Variants of a minibinder against an AraC effector-binding domain-containing protein

The starting design was a minibinder of 68 residues: SLSPREIAILVTLFKAFFRFIFYSYDRTGAKSLSVEVDKDNNVKVVMDGEETEYNLNDMAKEFEEALQ

Its target was an AraC effector-binding domain-containing protein from Pseudomonadota, possibly a single domain of it: MKIVDCPVLSLIGISTRTKNADEMDAATAKIMPLWQHFYQDIYPDQLSGNVVYGVYSNYESDASGQFDVIAAVEAKEHEGDNVQERASFDRVELAAGRYIIFSGLMGEGNPVFQLWQQVWHYFEQADCLYQRSWKTDYEVFHQDGKIELFIGIEY

The two are predicted to dock like this:
């Protein structure tokens, strides 16, 4: 785990707005359909070697309110020109800010679950030194199997 | 009914699980993927004919126990 100040990062992808209560009912859930659409529409054009991002942002409050979910790849100049011209994709900017990074590797088990367990455990400790900002949090899935969770914190 | 905390945990696991599955599909060069979820939160994943089943409630229980 390490703390970094990150600049703005430009991504391209698709987004939806949801709340956790809606995700409990298949008729109103939006997160899984977003990712199904992302891999159906992006996969032939963008996923050859690109880093994939899962972004949670624009929180109405904490986890109990509405928030945006964004499925995206890094906007690269030579690749971004072609993808940027498609009507189904938006340019997305990750906010500059201070983040705690939790890192893991694809391998045995489900490292994404393990990382989110670490995040929940870390911030629920009574003596935690940092507070979540509830502005932007994101997942980074690297080509080499490295997985990072960037959790926004207050200064 | 579930508390706001329990809902948040389950949704966190749900999205982390699908991220893991879709990422694996993308990186392994798999040619087919099917994901089905039933009303009891049983998840059936079929990737290139290989079927795996999970239960999200069981995963949420393990997740919450790890927070102890």
């Amino acid at each position: 785990m390490k703390i970094v100040d990150c600049p703005v990062l430009s991504l391209i992808g698709i987004s939806t707005r949801t709340k956790n209560a809606d995700e409990m009912d298949a008729a109103t859930a939006k997160i899984m359909p977003l990712w199904q659409h992302f891999y159906q529409d992006i996969y032939p054009d963008q996923l050859s070697g690109n880093v994939v991002y899962g972004v949670y942002s624009n929180y109405e409050s904490d986890a109990s309110g509405q928030f945006d979910v964004i499925a995206a790849v890094e906007a690269k100049e030579h690749e971004g020109d072609n993808v940027q011209e498609r009507a189904s994709f938006d340019r997305v900017e990750l906010a500059a800010g201070r983040y705690i990074i939790f890192s893991g590797l694809m391998g045995e088990g489900n490292p994404v679950f393990q990382l989110w367990q670490q995040v929940w455990h870390y911030f629920e400790q009574a003596d935690c030194l940092y507070q979540r900002s509830w502005k932007t949090d994101y997942e980074v899935f690297h080509q080499d199997g490295k997985i990072e969770l960037f959790i926004g914190i207050e200064y | 009914s579930l508390s706001p905390r329990e809902i948040a945990i389950l949704v966190t696991l749900f999205k982390a699980f699908f991220r893991f599955i879709f990422y694996s599909y993308d990186r392994t060069g798999a040619k087919s993927l099917s994901v089905e979820v039933d009303k009891d939160n049983n998840v059936k994943v079929v990737m290139d004919g290989e079927e795996t089943e999970y239960n999200l409630n069981d995963m949420a229980k393990e997740f919450e126990e790890a927070l102890q």

All structures and outcomes described here were computed, and none was measured.

The binder's first helix made most of the interface. Its early turns lay against target Met24, Phe113, Trp116 and Trp120, and its later turns against target Met32, Trp35, Tyr39, Met106 and Phe141. Binder Arg5 and Arg19 formed salt bridges with target Glu124 and Glu139, respectively. Val35 on the binder's first strand touched target Met32, while Met59, Phe63 and Leu67 on its second helix covered the target's surface from Phe113 to His121. Each variant carried swaps in the binder and was compared with the template, the best design up to that point.

1. The pair p.Tyr23Phe and p.Glu62Asn ranked worse. Binder Tyr23 had rested on target Met106 and Phe141 and hydrogen-bonded to the His142 backbone, whereas binder Glu62 only grazed target Gln117. The variant could not be placed reliably. Loss of the tyrosine hydroxyl was a plausible cause, though this comparison did not separate the swaps.

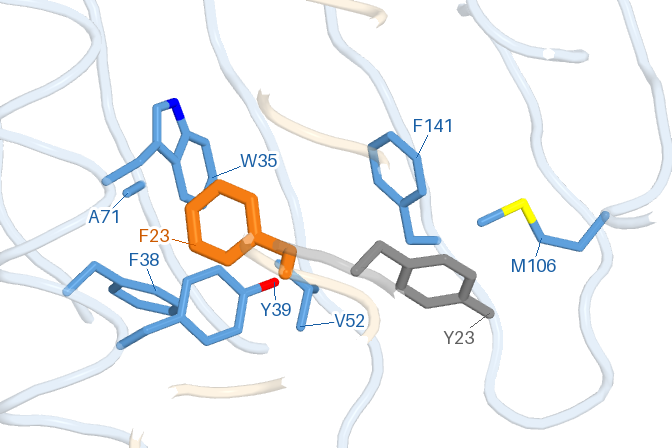
The p.Tyr23Phe swap overlaid on the template's pose, with the old side chain gray, the new one orange and target residues including Tyr39, Met106 and Phe141 blue. The close-ups each come from a single predicted structure, whose polar contacts are dashed; only those that persist from model to model count as bonds in the text.

2. With p.Arg27Leu, the design came out ahead in the prediction and became the template. The arginine had only brushed target Gln143, while leucine settled against target Met106 and Gly145. Binder Tyr23 also gained hydrogen bonds to the target backbone at Gly145 and Lys146. A compact nonpolar side chain probably suited the methionine better and helped seat this end of the helix.

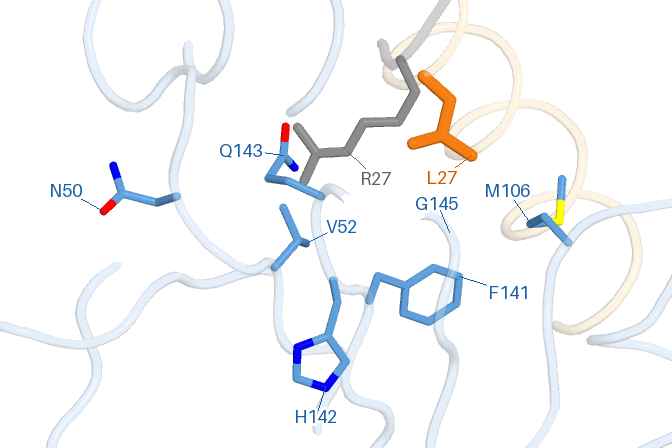
The p.Arg27Leu swap beside target Met106, Gln143 and Gly145.

3. The swap p.Phe18Leu ranked far better and was carried forward. Phenylalanine had lain against target Met32, and leucine reached both Met32 and Ile31. Binder Leu27 meanwhile traded target Gly145 for Gln143. The branched side chain may have fitted this aliphatic patch more closely than a flat ring, although the contact changes were modest for so large a gain.

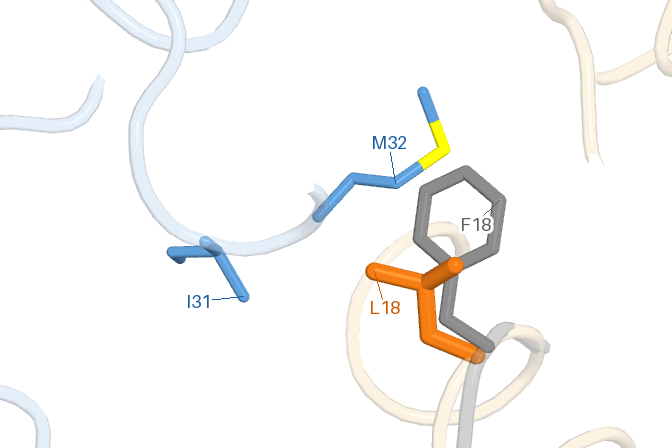
The p.Phe18Leu swap against target Ile31 and Met32.

4. Introducing p.Tyr23Glu was predicted to be very harmful. The template's tyrosine sat among target Met106, Phe141 and Ile147 and bonded to the backbone of His142, Gly145 and Lys146. With glutamate, no dependable binding arrangement emerged. The swap presumably gave up aromatic packing while placing a charge in a sheltered, partly nonpolar site.

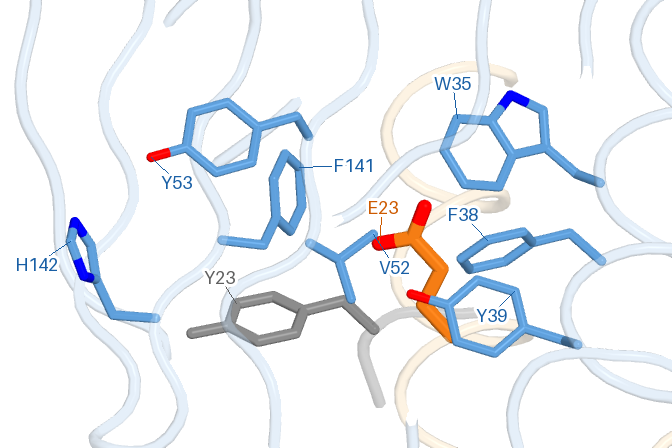
The p.Tyr23Glu swap overlaid on the template's pose, near target Val52, Phe141 and His142.

5. The p.Asp26Leu variant came out far behind in the prediction. Aspartate had touched target Tyr39 and Tyr43 and hydrogen-bonded to Tyr43 and Gln143. Leucine kept only a packing contact with Tyr43, and neighbouring binder Leu27 lost target Gln143. The polar bonds, which a leucine side chain cannot make, seemed to matter more here than added nonpolar surface.

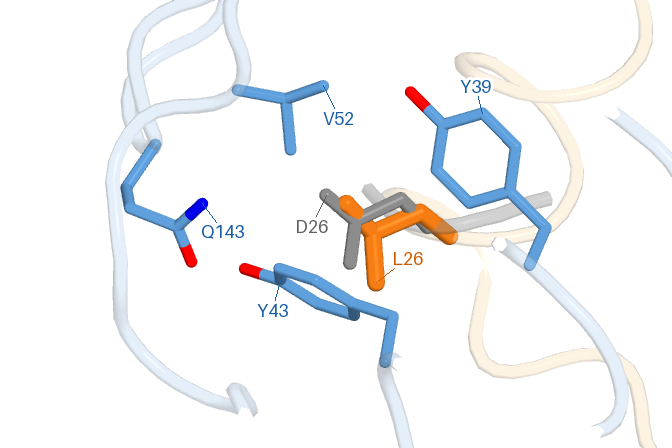
The p.Asp26Leu swap beside target Tyr39, Tyr43 and Gln143.

6. Together, p.Tyr23Trp and p.Val35Ser ranked far worse. The binder's position on the target became uncertain, so new contacts could not be read. Tryptophan may have been too bulky for the tyrosine's site and lacked its hydroxyl, while serine offered less nonpolar surface to target Met32 than valine had. Either could have contributed.

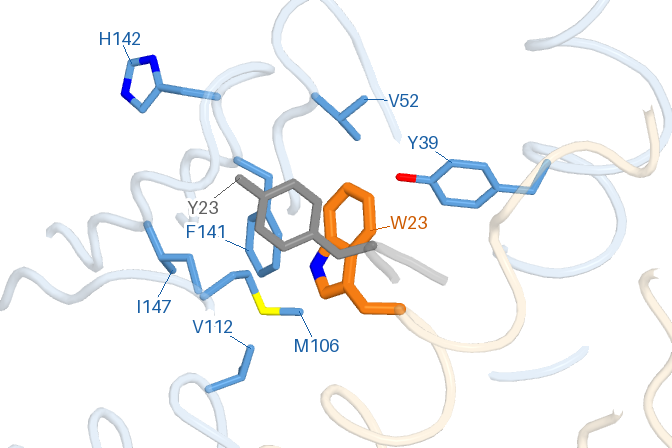
The p.Tyr23Trp swap overlaid on the template's pose, among target Met106, Phe141 and Ile147.

7. Combining p.Ile7Gln with p.Phe22Tyr was predicted to be helpful, and both entered the template. Binder residue 7 stayed on target Met24 and exchanged Asn20 for Ala21. The ring at binder position 22 kept target Trp35 and Tyr39 but left Gln36. Both swaps added polarity, which might suit partly exposed positions, but the contacts did not clearly explain the gain.

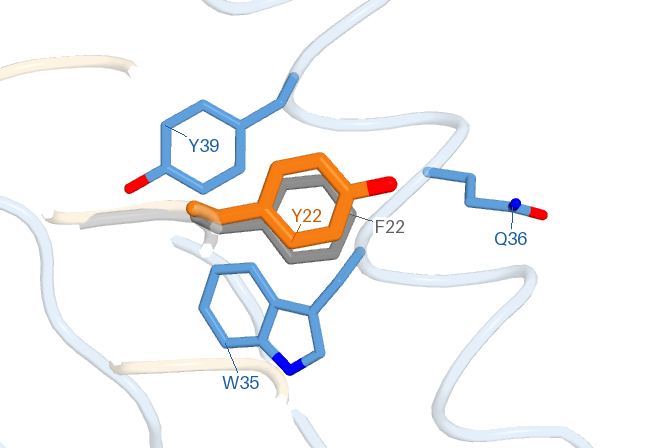
The p.Phe22Tyr swap beside target Trp35, Gln36 and Tyr39.

8. The variant carrying p.Arg19Ile ranked worse. Arginine had run along target Trp35 and Phe141 and paired its charge with Glu139. Isoleucine retained the aromatic neighbours but lost the salt bridge, and binder Tyr22 slipped off target Trp35. Leaving the target's carboxylate without its partner was the likely cost.

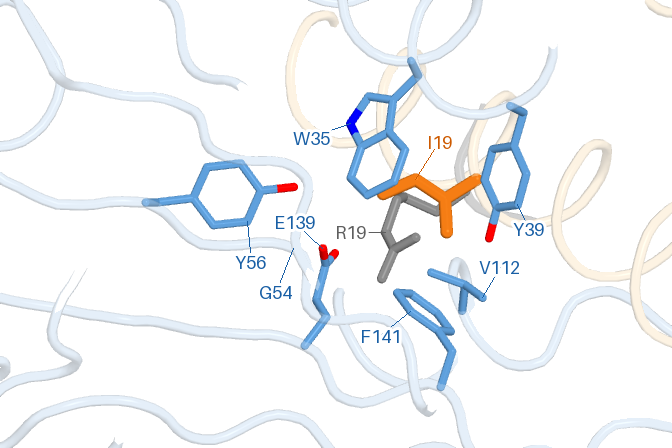
The p.Arg19Ile swap among target Trp35, Glu139 and Phe141.

9. The prediction put p.Tyr22Phe with p.Asp26Tyr behind the template. Binder Phe22 kept target Trp35 and Tyr39 and added Gln36. Binder Tyr26 leaned on target Tyr39 and Tyr43 and bonded to the Gly49 backbone, but aspartate's hydrogen bonds to Tyr43 and Gln143 were gone. Binder Tyr23 also lost packing against target His142 and Gly145, perhaps disturbed by the new ring nearby.

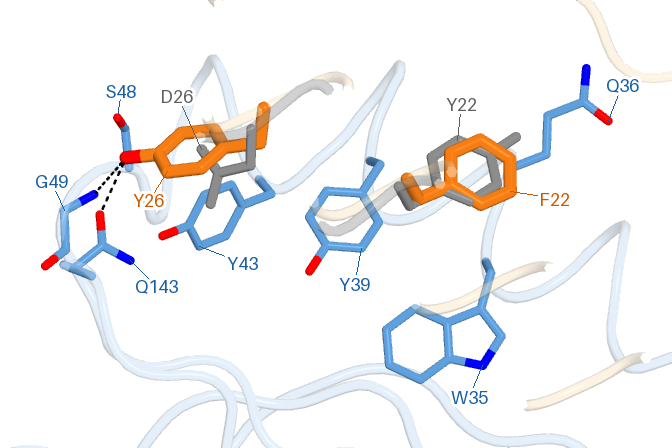
The p.Asp26Tyr and p.Tyr22Phe swaps near target Trp35, Tyr39, Tyr43 and Gly49.

10. On its own, p.Glu62Asn was predicted to be harmless, but it brought no gain and was not kept. Glutamate had skimmed target Gln117, and asparagine made no lasting contact. Although the template had changed since variant 1, this pointed to p.Tyr23Phe as the damaging member of that pair.

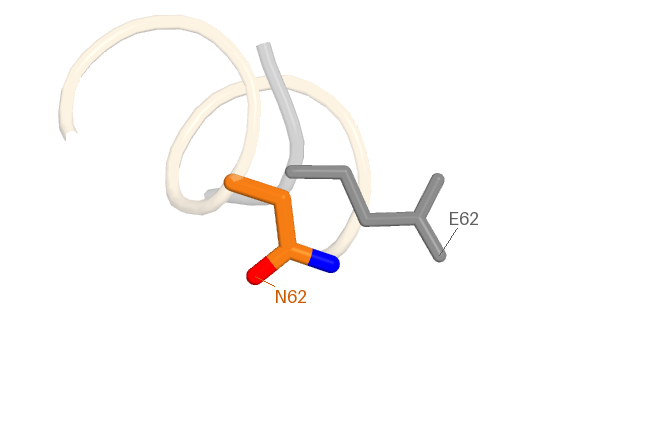
The p.Glu62Asn swap, with no target residue near enough to draw.

11. With p.Tyr22Ser, the design ranked far worse. Tyrosine had spanned target Trp35 and Tyr39, whereas serine reached only Tyr39. Binder Leu27 and Val35 also parted from target Gln143 and Met32, respectively. A hydroxyl on a short side chain apparently could not replace a ring against these aromatic residues.

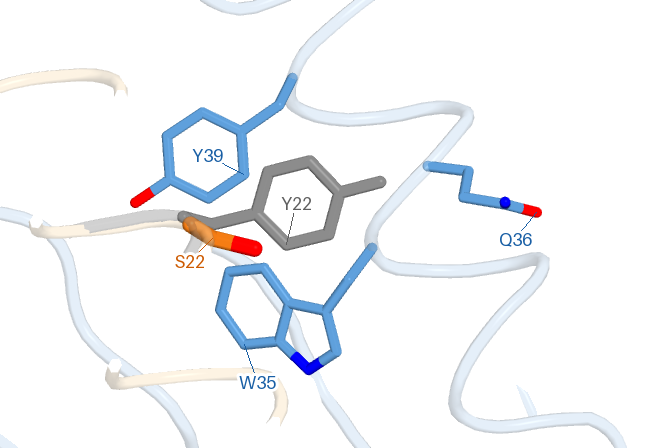
The p.Tyr22Ser swap beside target Trp35, Gln36 and Tyr39.

12. The swap p.Phe14Ile came out about level, and the template stood. Phenylalanine had touched target Met32, while isoleucine merely grazed Glu23. Binder Val35 lost target Met32 as well. Those contacts seemed dispensable, possibly because binder Leu18 still covered the methionine.

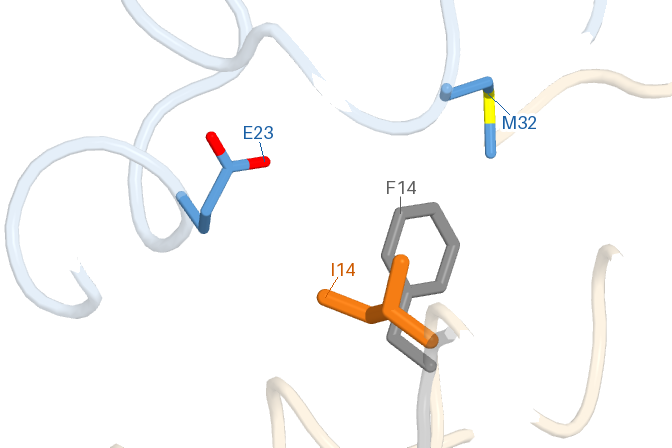
The p.Phe14Ile swap near target Glu23 and Met32.

13. Making p.Ala8Ile was predicted to be strongly harmful. Alanine had sat against target Trp120, and isoleucine kept that contact while adding target Ala63. The contacts alone did not account for the drop. One reading was that a bulky, beta-branched side chain crowded a spot where the helix passed close to the target.

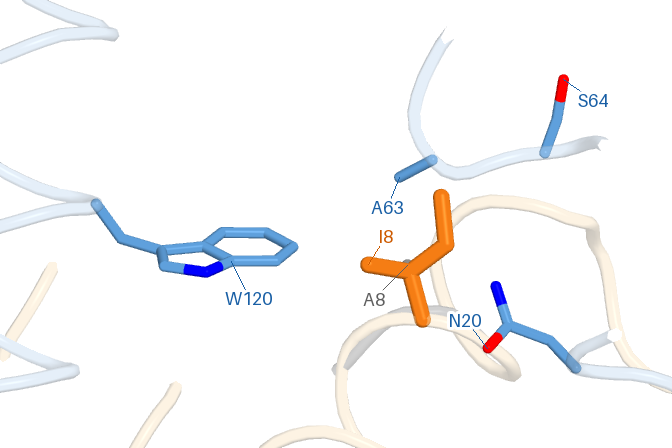
The p.Ala8Ile swap among target Asn20, Ala63, Ser64 and Trp120.

14. On the binder's second helix, p.Phe63Tyr ranked far worse. Phenylalanine had nestled among target Phe113, Trp116, Gln117 and Trp120, but tyrosine kept only a glancing contact with Gln117. The first helix suffered too, as binder Gln7, Ala8 and Phe14 lost target Met24, Trp120 and Met32, respectively. The aromatic patch probably had no room or bonding partner for the added hydroxyl.

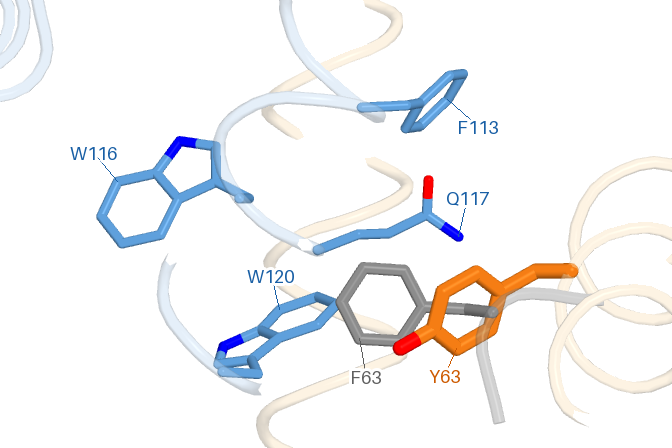
The p.Phe63Tyr swap beside target Phe113, Trp116, Gln117 and Trp120.

15. The p.Leu13Val variant came out ahead in the prediction and was adopted as the template. Valine met target Phe113 as leucine had, while binder Glu62 replaced binder Met59 against that ring. The shorter side chain may have let the helices settle around it more comfortably, though the contacts gave no firm explanation.

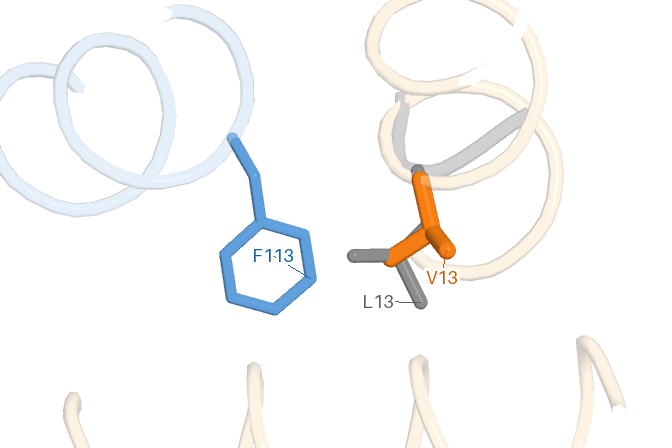
The p.Leu13Val swap against target Phe113.

16. Adding p.Phe20Tyr left the ranking essentially unchanged, and the swap was not retained. Phenylalanine had covered target Met106 and the stretch from Gly109 to Val112. Tyrosine kept Met106, Asn110 and Pro111, lost Val112 and hydrogen-bonded to the Gly109 backbone. The new bond may have offset the lost packing.

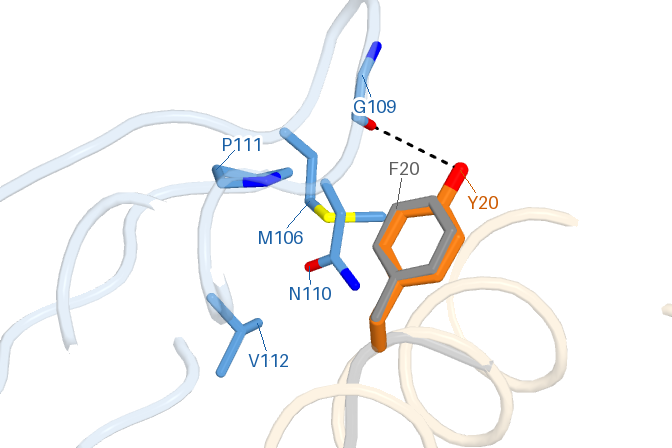
The p.Phe20Tyr swap beside target Met106, Gly109, Asn110 and Pro111.

17. The reversion p.Tyr22Phe ranked about the same, so tyrosine stayed. In this template, either ring lay against target Trp35, Gln36 and Tyr39, and the variant added a hydrogen bond from the binder's Val35 backbone to target Gln36. The hydroxyl thus appeared optional. Allowing for the different templates, this suggested that p.Ile7Gln drove the gain in variant 7 and p.Asp26Tyr the loss in variant 9.

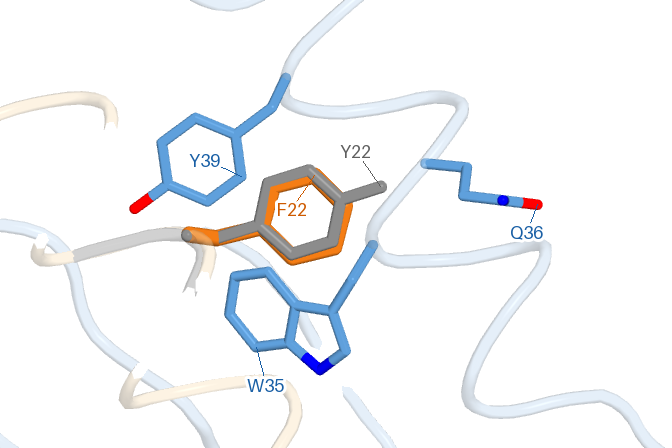
The p.Tyr22Phe swap beside target Trp35, Gln36 and Tyr39.

18. The swap p.Arg19Tyr was predicted to be harmful. Tyrosine still touched target Trp35, Glu139 and Phe141, reached Val112 and hydrogen-bonded to Tyr56. However, the salt bridge disappeared, and binder Phe20 lost target Val112. As with isoleucine, neutral contacts seemed unable to make up for the missing charge.

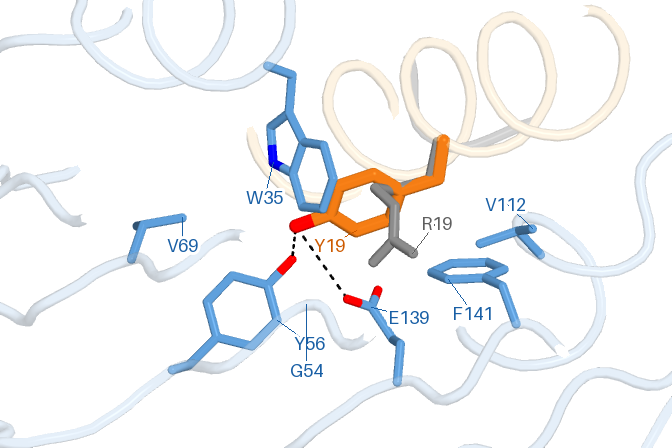
The p.Arg19Tyr swap among target Trp35, Tyr56, Glu139 and Phe141.

19. Pairing p.Arg19Gln with p.Tyr23Pro ranked far worse, and the binder shifted on the target. Binder Gln19 made no salt bridge and scarcely reached target Val112, while binder Pro23 lay on target Trp120, away from the tyrosine's site. Binder Asp26 lost its bonds to target Tyr43 and Gln143. Both swaps removed apparent anchors, and proline may also have distorted the helix, but their shares could not be separated.

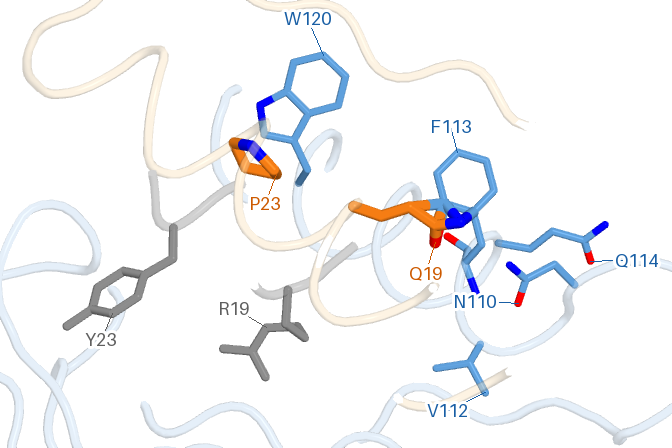
The p.Arg19Gln and p.Tyr23Pro swaps, with the template overlaid on the variant's pose, near target Val112, Phe113 and Trp120.

The best design overall was variant 15, which carried p.Ile7Gln, p.Leu13Val, p.Phe18Leu, p.Phe22Tyr and p.Arg27Leu. It ranked far better than the start, and its interface was predicted with confidence.

Its sequence was: SLSPREQAILVTVFKAFLRFIYYSYDLTGAKSLSVEVDKDNNVKVVMDGEETEYNLNDMAKEFEEALQ

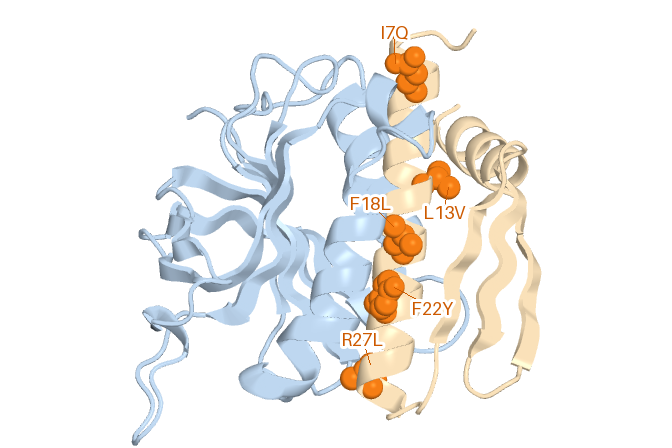
The whole final complex, with the target pale blue, the binder pale orange and the side chains that differ from the start as orange spheres.

Against this target, the predictions favored a helix anchored by binder Arg19, Tyr23 and Asp26. These supplied a positive charge for target Glu139, a ring on Met106 and Phe141 with a hydroxyl for the nearby backbone, and a short polar partner for Tyr43 and Gln143. They also favored an aromatic ring at binder position 22 for target Trp35 and Tyr39, and phenylalanine at binder position 63 for target Phe113, Trp116 and Trp120. Modest aliphatic side chains did best at binder Ala8, Val13, Leu18 and Leu27, and glutamine probably helped at position 7. Binder positions 14, 20 and 62 tolerated the swaps tried. The predictions argued against removing the charge at 19, replacing Tyr23, putting large side chains at 8 or 26, dropping the ring at 22, or adding a hydroxyl at 63.